Nanobody variants against the toxin TscT

Target, the type II toxin-antitoxin system toxin TscT from Bacillales: MNFEQRNILCDLEVIKDKLDDLFTTHVWHGDDVFKKHRLETREEHILYSASYLENRIQHEQHAELLRVYIEELDKLLTKFREEDKKETLSAPTKVTDNEDLKNINLLKG

Starting nanobody (VHH): QLQLVESGGGLVQAGGSMRLSCAASRNISKSMFGWHRQAPGKQRELVAKIGKAYIYYADSVKGRFTISRDNTKNTVYLQMNSLKVEDTAVYYCAAWDDSDRRRYWGQGTQVTVSS

Co-folded model of the target and the binder:
């Protein structure tokens, strides 16, 4: 694994840490808001309605963070595949028989 | 067992500033922390959370409060600026422990904002 691939793995670990945070804050929010299976009293219904905007904002923020982290993950995986292709293609620059060159042409075709 | 001790509360005039601290009994560099508050006659509400890379603020405190952490001291801070009378509450530190999937709470510190 080359230096660039090692850097990509470090960046993937950062994304994993961000996903762990997102999961934890999502559960934290749920524990704060959804304490029971159902709202039972008029006061509980009023309090839930009063907090609707704040709960919607948290929901939207969690979804947006998930979208961004998936996009970052996709970019890092793409970079990793590009680095792996560079190492694979560098092997054909050595003196090799025609079967290796033929296989490279098939991959392009 | 994780223990959390809040400090820094007290009396402050409206428009003033105050910094709360939350000291943890062990290394928590990978844990999520939060500040909640409970005003008299109200339910406890989330104020702010900080994780490894994630920060959240309730709308009522955005732009006025800042959560931060010092992992070398195992301490989380809440800097409260432009304080209002409605910020008067007992402030609680909380931390999530992934090993047992529980939140641990401090005993709270009183913040009183006078007009």
């Amino acid at each position: 694994m080359n230096f660039e691939q090692r850097n990509i793995l470090c960046d993937l670990e950062v994304i994993k840490d961000k996903l762990d945070d997102l999961f934890t804050t999502h559960v934290w929010h749920g524990d704060d808001v959804f304490k029971k299976h159902r709202l039972e009293t008029r006061e509980e219904h009023i309090l839930y309605s009063a907090s609707y905007l704040e709960n919607r904002i948290q929901h939207e923020q969690h979804a947006e963070l998930l979208r961004v982290y998936i996009e970052e993950l996709d970019k890092l995986l793409t970079k990793f595949r590009e680095e792996d292709k560079k190492e694979t293609l560098s092997a054909p620059t050595k003196v090799t028989d025609n079967e290796d060159l033929k296989n490279i042409n098939l991959l392009k075709g | 067992q994780l223990q959390l001790v809040e400090s820094g509360g007290g009396l402050v005039q409206a428009g003033g500033s105050m910094r709360l601290s939350c000291a943890a009994s062990r290394n928590i560099s990978k844990s999520m922390f939060g500040w909640h508050r409970q005003a008299p006659g109200k339910q406890r509400e989330l104020v702010a959370k900080i994780g490894k890379a994630y920060i959240y603020y309730a709308d009522s405190v955005k732009g006025r409060f800042t959560i931060s952490r010092d992992n070398t001291k195992n301490t989380v801070y809440l800097q409260m600026n432009s304080l209002k009378v409605e910020d008067t509450a007992v402030y609680y530190c909380a931390a999530w422990d992934d090993s047992d999937r529980r939140r641990y709470w401090g005993q709270g510190t009183q913040v009183t904002v006078s007009s």

The site is a helical surface of the target, where acidic D17, D20 and D21 lead on to T24, T25, V27 and W28, followed by acidic D31 and D32. At the start, the nanobody's CDR2 loop meets the D17 to D21 end, CDR1 covers the middle, and CDR3 reaches from T24 to D32. Residues are numbered sequentially along each chain, without an antibody numbering scheme.

All structures here are computer models, and all outcomes are predicted from them rather than measured. Each mutant is made from, and compared with, the working design, meaning the best sequence so far.

1. What does G34P do in the binder's CDR1, where glycine only grazes target W28? Result: The mutant is predicted to bind more weakly. It cannot be placed reliably on the target, so its contacts are unknown. Proline restricts the backbone and removes an amide hydrogen, which may distort the base of the loop.

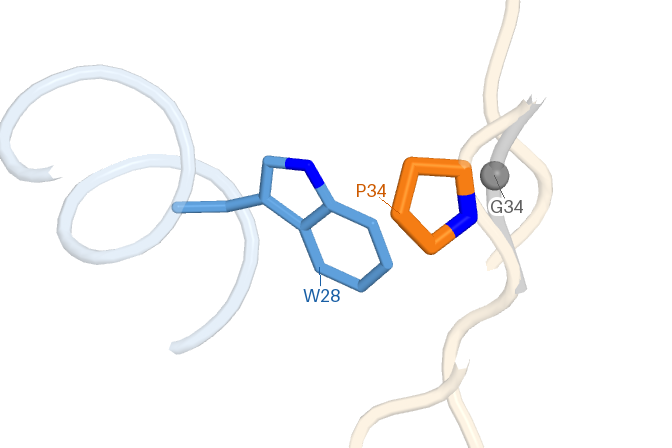
G34P is overlaid on the earlier pose near target W28, with the old residue gray, the new one orange and the target blue. These views use one predicted model apiece and draw its polar contacts as dashes; the text follows the consensus of the predictions, so the two can differ.

2. Binder W96 in CDR3 rests against target T24 and V27. How does the smaller aromatic ring of W96Y fare? Result: Predicted affinity is about the same, and tryptophan stays. Tyrosine lies against target T24 and W28. Elsewhere, binder A53 gains contact with target D17, while binder H36 loses its hydrogen bond to target W28 and binder K52 its salt bridge to target D17. Either ring seems able to cover this patch.

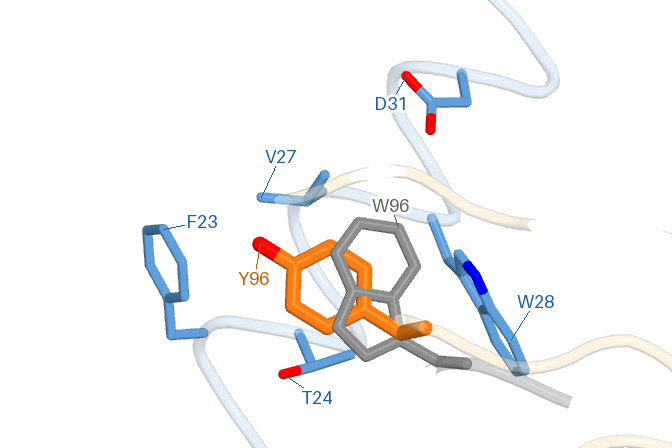
W96Y is shown with target F23, T24, V27, W28 and D31.

3. Binder R103 in CDR3 lies against target W28 and forms a salt bridge with target D32. What follows from R103W? Result: The change is expected to reduce affinity greatly, and no dependable binding arrangement emerges. Tryptophan offers a broad surface but no positive charge, so the loss of pairing with D32 is a likely cause, perhaps along with the ring's bulk.

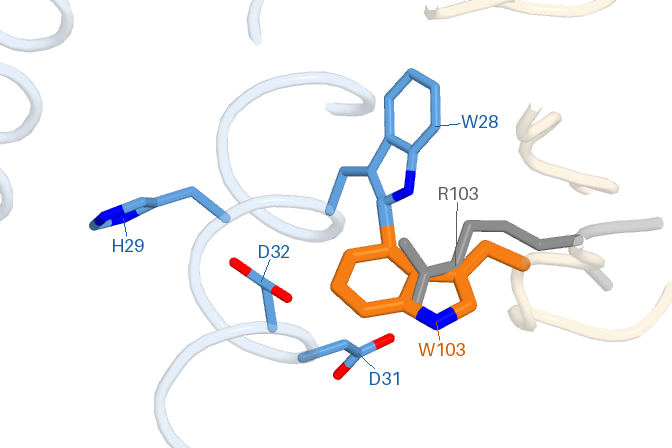
R103W appears beside target W28, H29, D31 and D32.

4. What about Y56L, at a binder CDR2 position with no consistent target contact? Result: This mutant is predicted to bind worse, and its position on the target is uncertain. Direct contacts do not explain the loss.

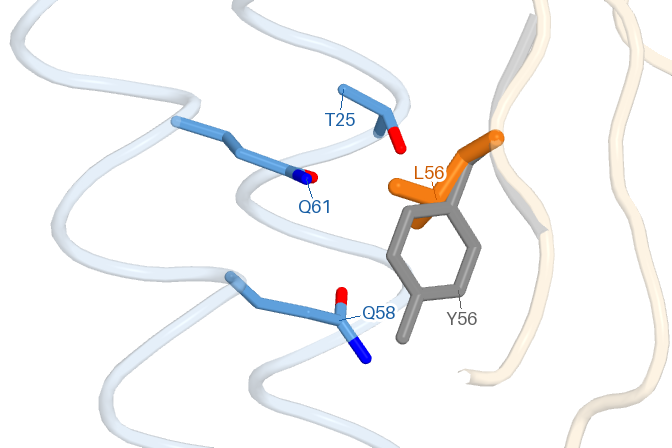
Y56L is laid onto the earlier pose, with target T25, Q58 and Q61.

5. Binder M32 in CDR1 nestles among target D21, T24, T25 and W28. How does M32I, another nonpolar side chain, compare? Result: Far weaker binding is predicted, with no reliable model of the complex. Isoleucine is shorter and branches next to the backbone, so it probably cannot follow the helix surface as flexible methionine does.

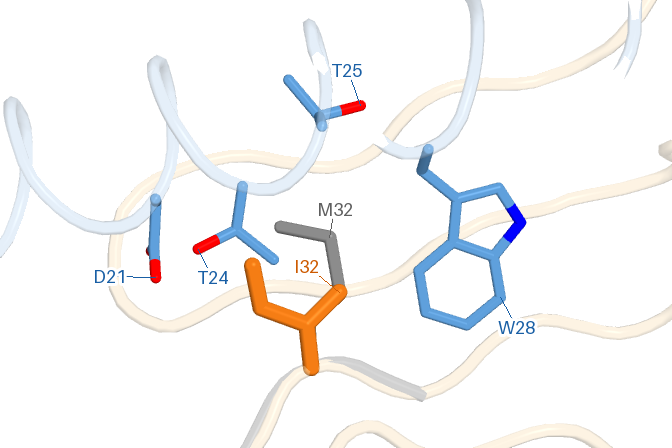
M32I is overlaid on the earlier pose among target D21, T24, T25 and W28.

6. Binder A94 in CDR3 touches target W28. What happens when A94Y puts an aromatic ring there? Result: The mutant is predicted to bind much worse. Its contacts cannot be assigned with confidence, but alanine already reaches W28, suggesting that there is little room for a ring.

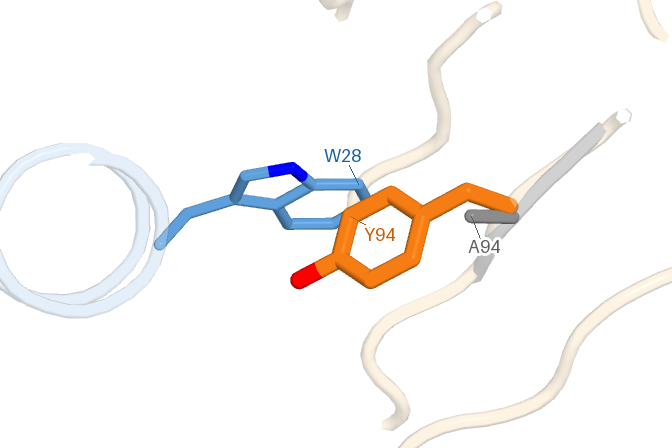
A94Y is laid onto the earlier pose next to target W28.

7. Binder Y54 in CDR2 leans on target D21 and hydrogen-bonds to it through the backbone. What is the effect of Y54L? Result: Affinity is expected to stay much the same, and the change is not kept. Leucine preserves these contacts and also touches target K18, while binder A53 meets target D17. The binder loses the H36 hydrogen bond and K49 packing with target W28, along with the K52 salt bridge to target D17. The aromatic ring appears dispensable.

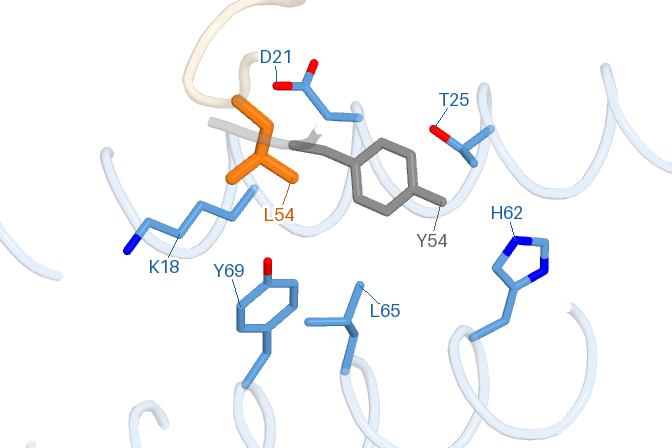
Y54L is shown with target residues including K18, D21 and T25.

8. Binder D98 in CDR3 has no lasting contact with the target. What comes of trading its charge for a nonpolar ring in D98F? Result: The change is expected to reduce affinity, and the mutant has no well-defined placement. The contacts offer no explanation, though the loop's shape may be affected.

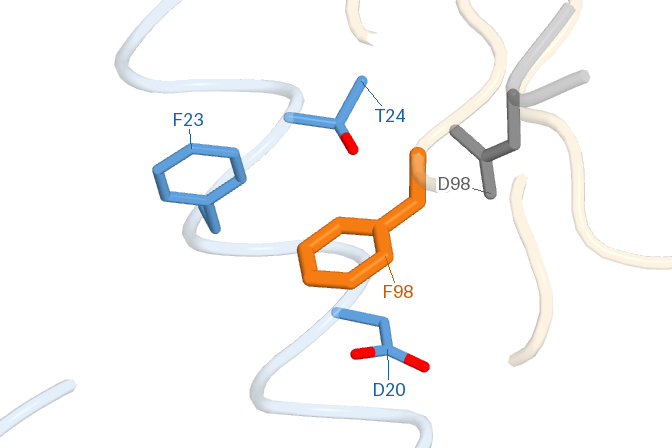
D98F is drawn with target D20, F23 and T24.

9. What does M32E do, putting an unbranched, acidic side chain where the binder's methionine meets target D21, T24, T25 and W28? Result: The mutant is predicted to bind far more weakly, without a trustworthy bound structure. Glutamate would bring a negative charge near target D21 and into a spot probably shielded from water, both plausible costs.

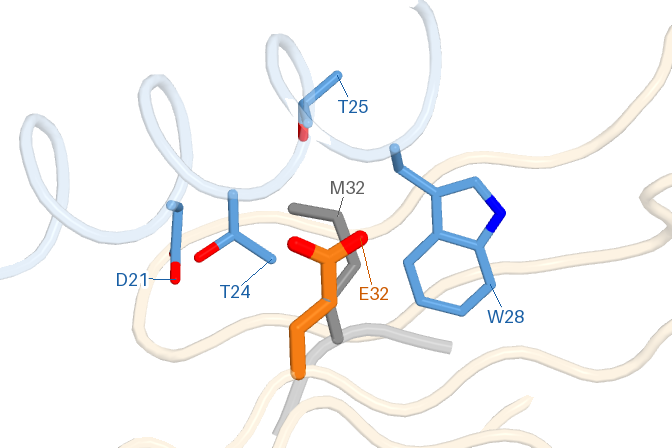
M32E appears among target D21, T24, T25 and W28.

10. Binder Y54 contacts target D21 through packing and a backbone hydrogen bond. How does Y54T, with its small hydroxyl-bearing side chain, compare? Result: The mutant is predicted to bind far more tightly and becomes the working design. Threonine retains those contacts and adds a side-chain hydrogen bond to D21. Binder A53 now touches target D17, while the bond from binder H36 to target W28 and the bridge from binder K52 to target D17 disappear. Those shifts also accompany the neutral Y54L, so the hydroxyl's bond to the aspartate is the likeliest source of the gain.

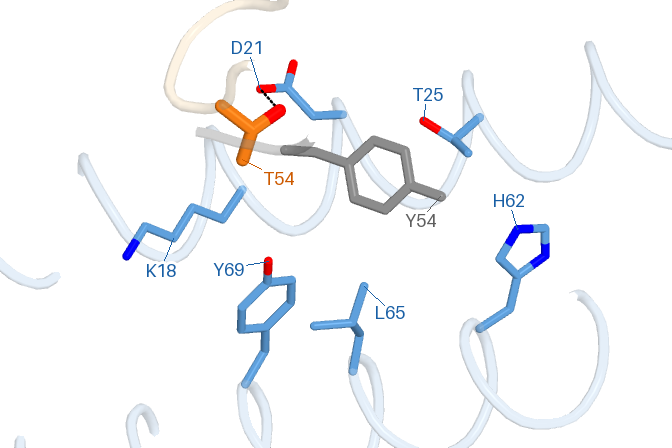
Y54T is shown with target residues including K18, D21 and T25.

11. Binder G51 in CDR2 makes only glancing contact with target D21. What happens with the branched side chain of G51I? Result: A large drop in affinity is predicted, and no convincing complex is found. Binder residues 52 to 54 all bond to D21 through their backbone, and added bulk just before them may push that stretch out of position.

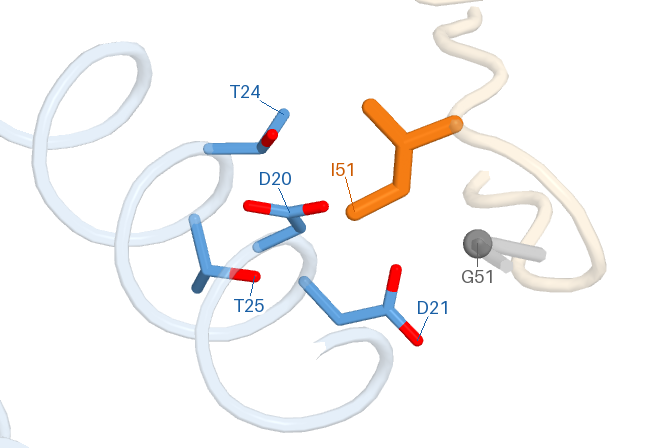
G51I is drawn beside target D20, D21, T24 and T25.

12. Binder R101 in CDR3 just brushes target F23. What does the nonpolar replacement R101M do? Result: Predicted binding is essentially unchanged, so arginine remains. Methionine does settle against F23, a chemically reasonable pairing, but this apparently peripheral contact brings no clear benefit.

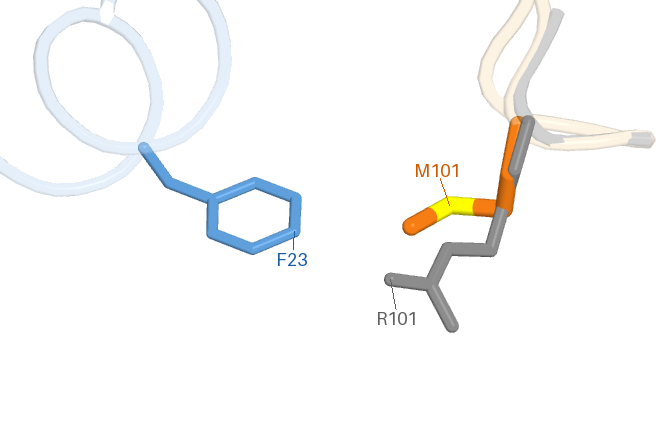
R101M appears next to target F23.

13. Binder G51 lies at the fringe of contact with acidic target D21. How does a positive charge there, G51K, fare? Result: The mutant is predicted to bind far worse, and its contacts remain unresolved. Since lysine and isoleucine both do poorly, the position probably needs glycine's small size or backbone freedom, whatever the surrounding charge.

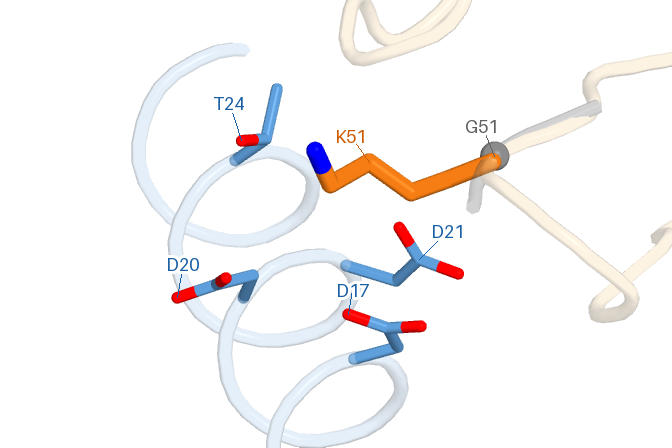
G51K is overlaid on the earlier pose with target D17, D20, D21 and T24.

14. In the working design, binder M32 sits against target D21, T24 and W28. What follows from M32K? Result: The change is expected to reduce affinity sharply. Lysine leaves D21 and W28 to lie along target D20 and T24, with a salt bridge to the former and a hydrogen bond to the latter. Binder D98 also ends up near the like-charged target D20. Taken with M32I and M32E, this suggests that methionine's nonpolar fit is worth more than new polar bonds.

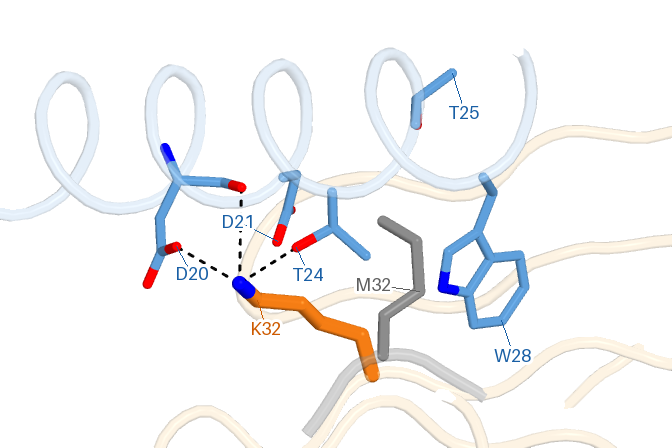
M32K is shown among target D20, D21, T24, T25 and W28.

15. Binder F33 in CDR1 scarcely reaches target W28. What is the effect of shrinking it with F33V? Result: The change is expected to enhance affinity and joins Y54T in the working design. Valine has equally little contact with W28, so the contacts do not account for the gain. An indirect effect on the seating of neighboring binder M32 is possible.

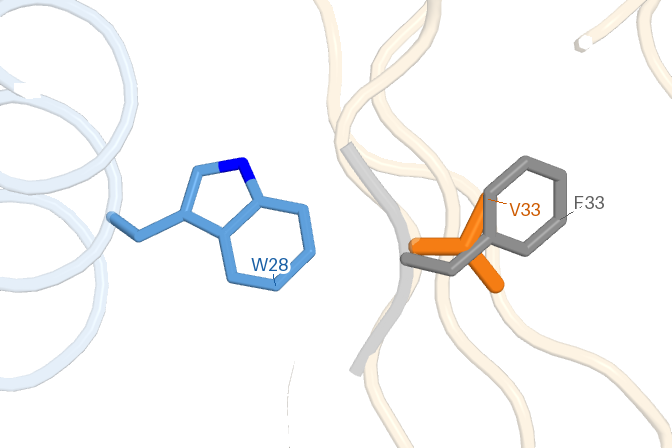
F33V is drawn with target W28.

16. Binder K49 in CDR2 donates a hydrogen bond to target T25. What happens when K49S shortens it? Result: The mutant is predicted to bind about as well, and lysine is retained. Serine makes no persistent target contact, while binder Q43 picks up target L47 and binder T54 picks up target K18. Either the lost bond contributes little or the new packing offsets it.

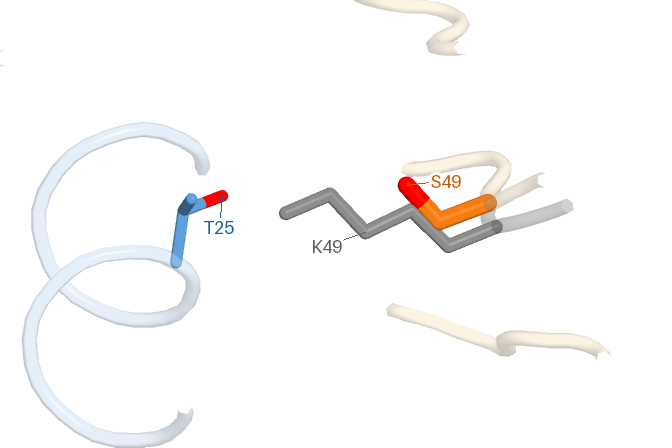
K49S appears with target T25.

17. Binder K52 in CDR2 lies along target D17 and D20, forms a salt bridge with D20 and bonds to D21 through its backbone, but is also near positively charged target K16. How does K52Y compare? Result: Weaker binding is predicted. Tyrosine keeps the packing and backbone bond, losing both the salt bridge and the like-charge encounter. The attraction to D20 seems to outweigh any repulsion from K16.

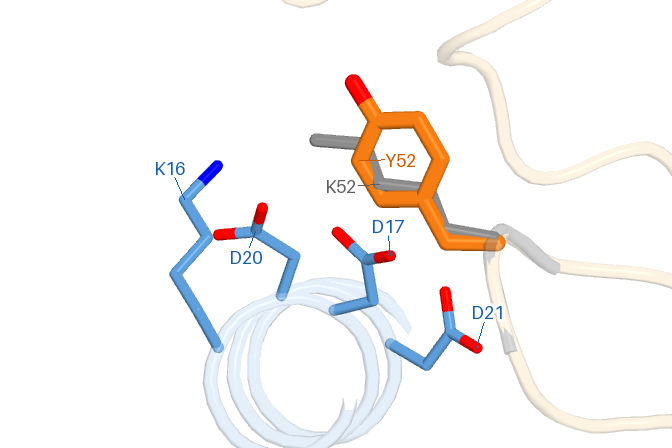
K52Y is shown beside target K16, D17, D20 and D21.

18. Binder W96 now covers target T24, V27 and W28. What does removing its rings with W96S do? Result: Affinity is expected to remain about level, and the change is not carried forward. Serine touches target W28 and hydrogen-bonds to it, while binder R101 comes to rest on target F23. These contacts may make up for the lost surface, and together with W96Y the outcome suggests a tolerant position.

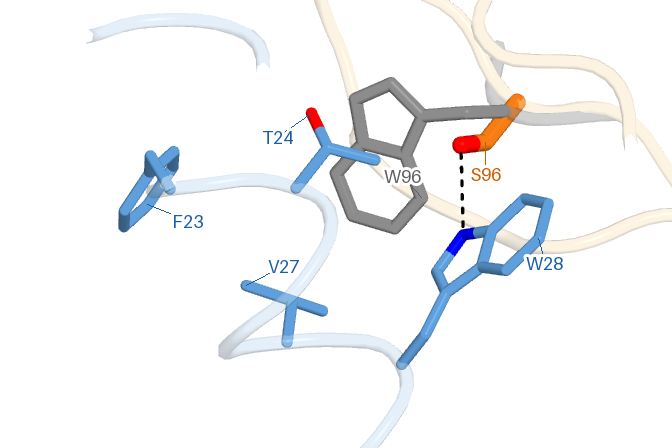
W96S is drawn with target F23, T24, V27 and W28.

The best design overall carries Y54T and F33V, has a confidently modelled interface, and is predicted to bind far more tightly than the start.

Final sequence: QLQLVESGGGLVQAGGSMRLSCAASRNISKSMVGWHRQAPGKQRELVAKIGKATIYYADSVKGRFTISRDNTKNTVYLQMNSLKVEDTAVYYCAAWDDSDRRRYWGQGTQVTVSS

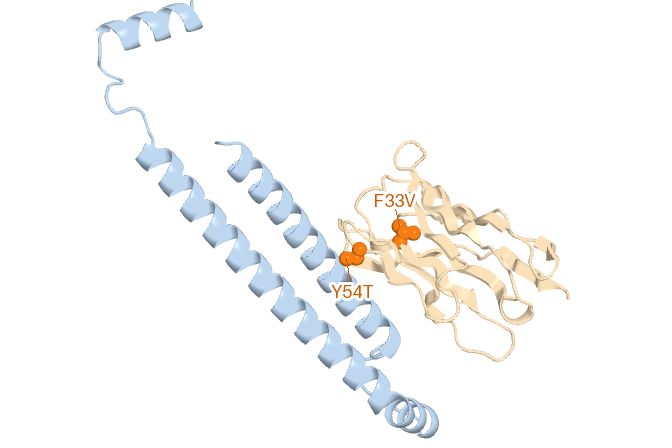
The final complex shows the target in pale blue and the binder in pale orange, with side chains that differ from the start as orange spheres.

What does this target want from a binder? The predictions favor hydrogen-bond donors around target D21, supplied by the backbone of binder residues 52 to 54 and the small hydroxyl side chain of T54. In the middle of the site, they favor flexible, nonpolar methionine at binder position 32, against target D21, T24 and W28. On either side they favor positive charge, with binder K52 pairing with target D20, and binder R103 pairing with target D32 while resting on W28.

In the binder, valine is preferred to phenylalanine at 33, and Y56 and D98 to the replacements tried, for reasons the contacts leave open. Positions 49, 96 and 101 accept the changes tested with little predicted effect. The predictions argue against bulk at G51 or A94, proline at G34, a charged or branched replacement for M32, and exchanging the charge of K52 or R103 for an aromatic ring.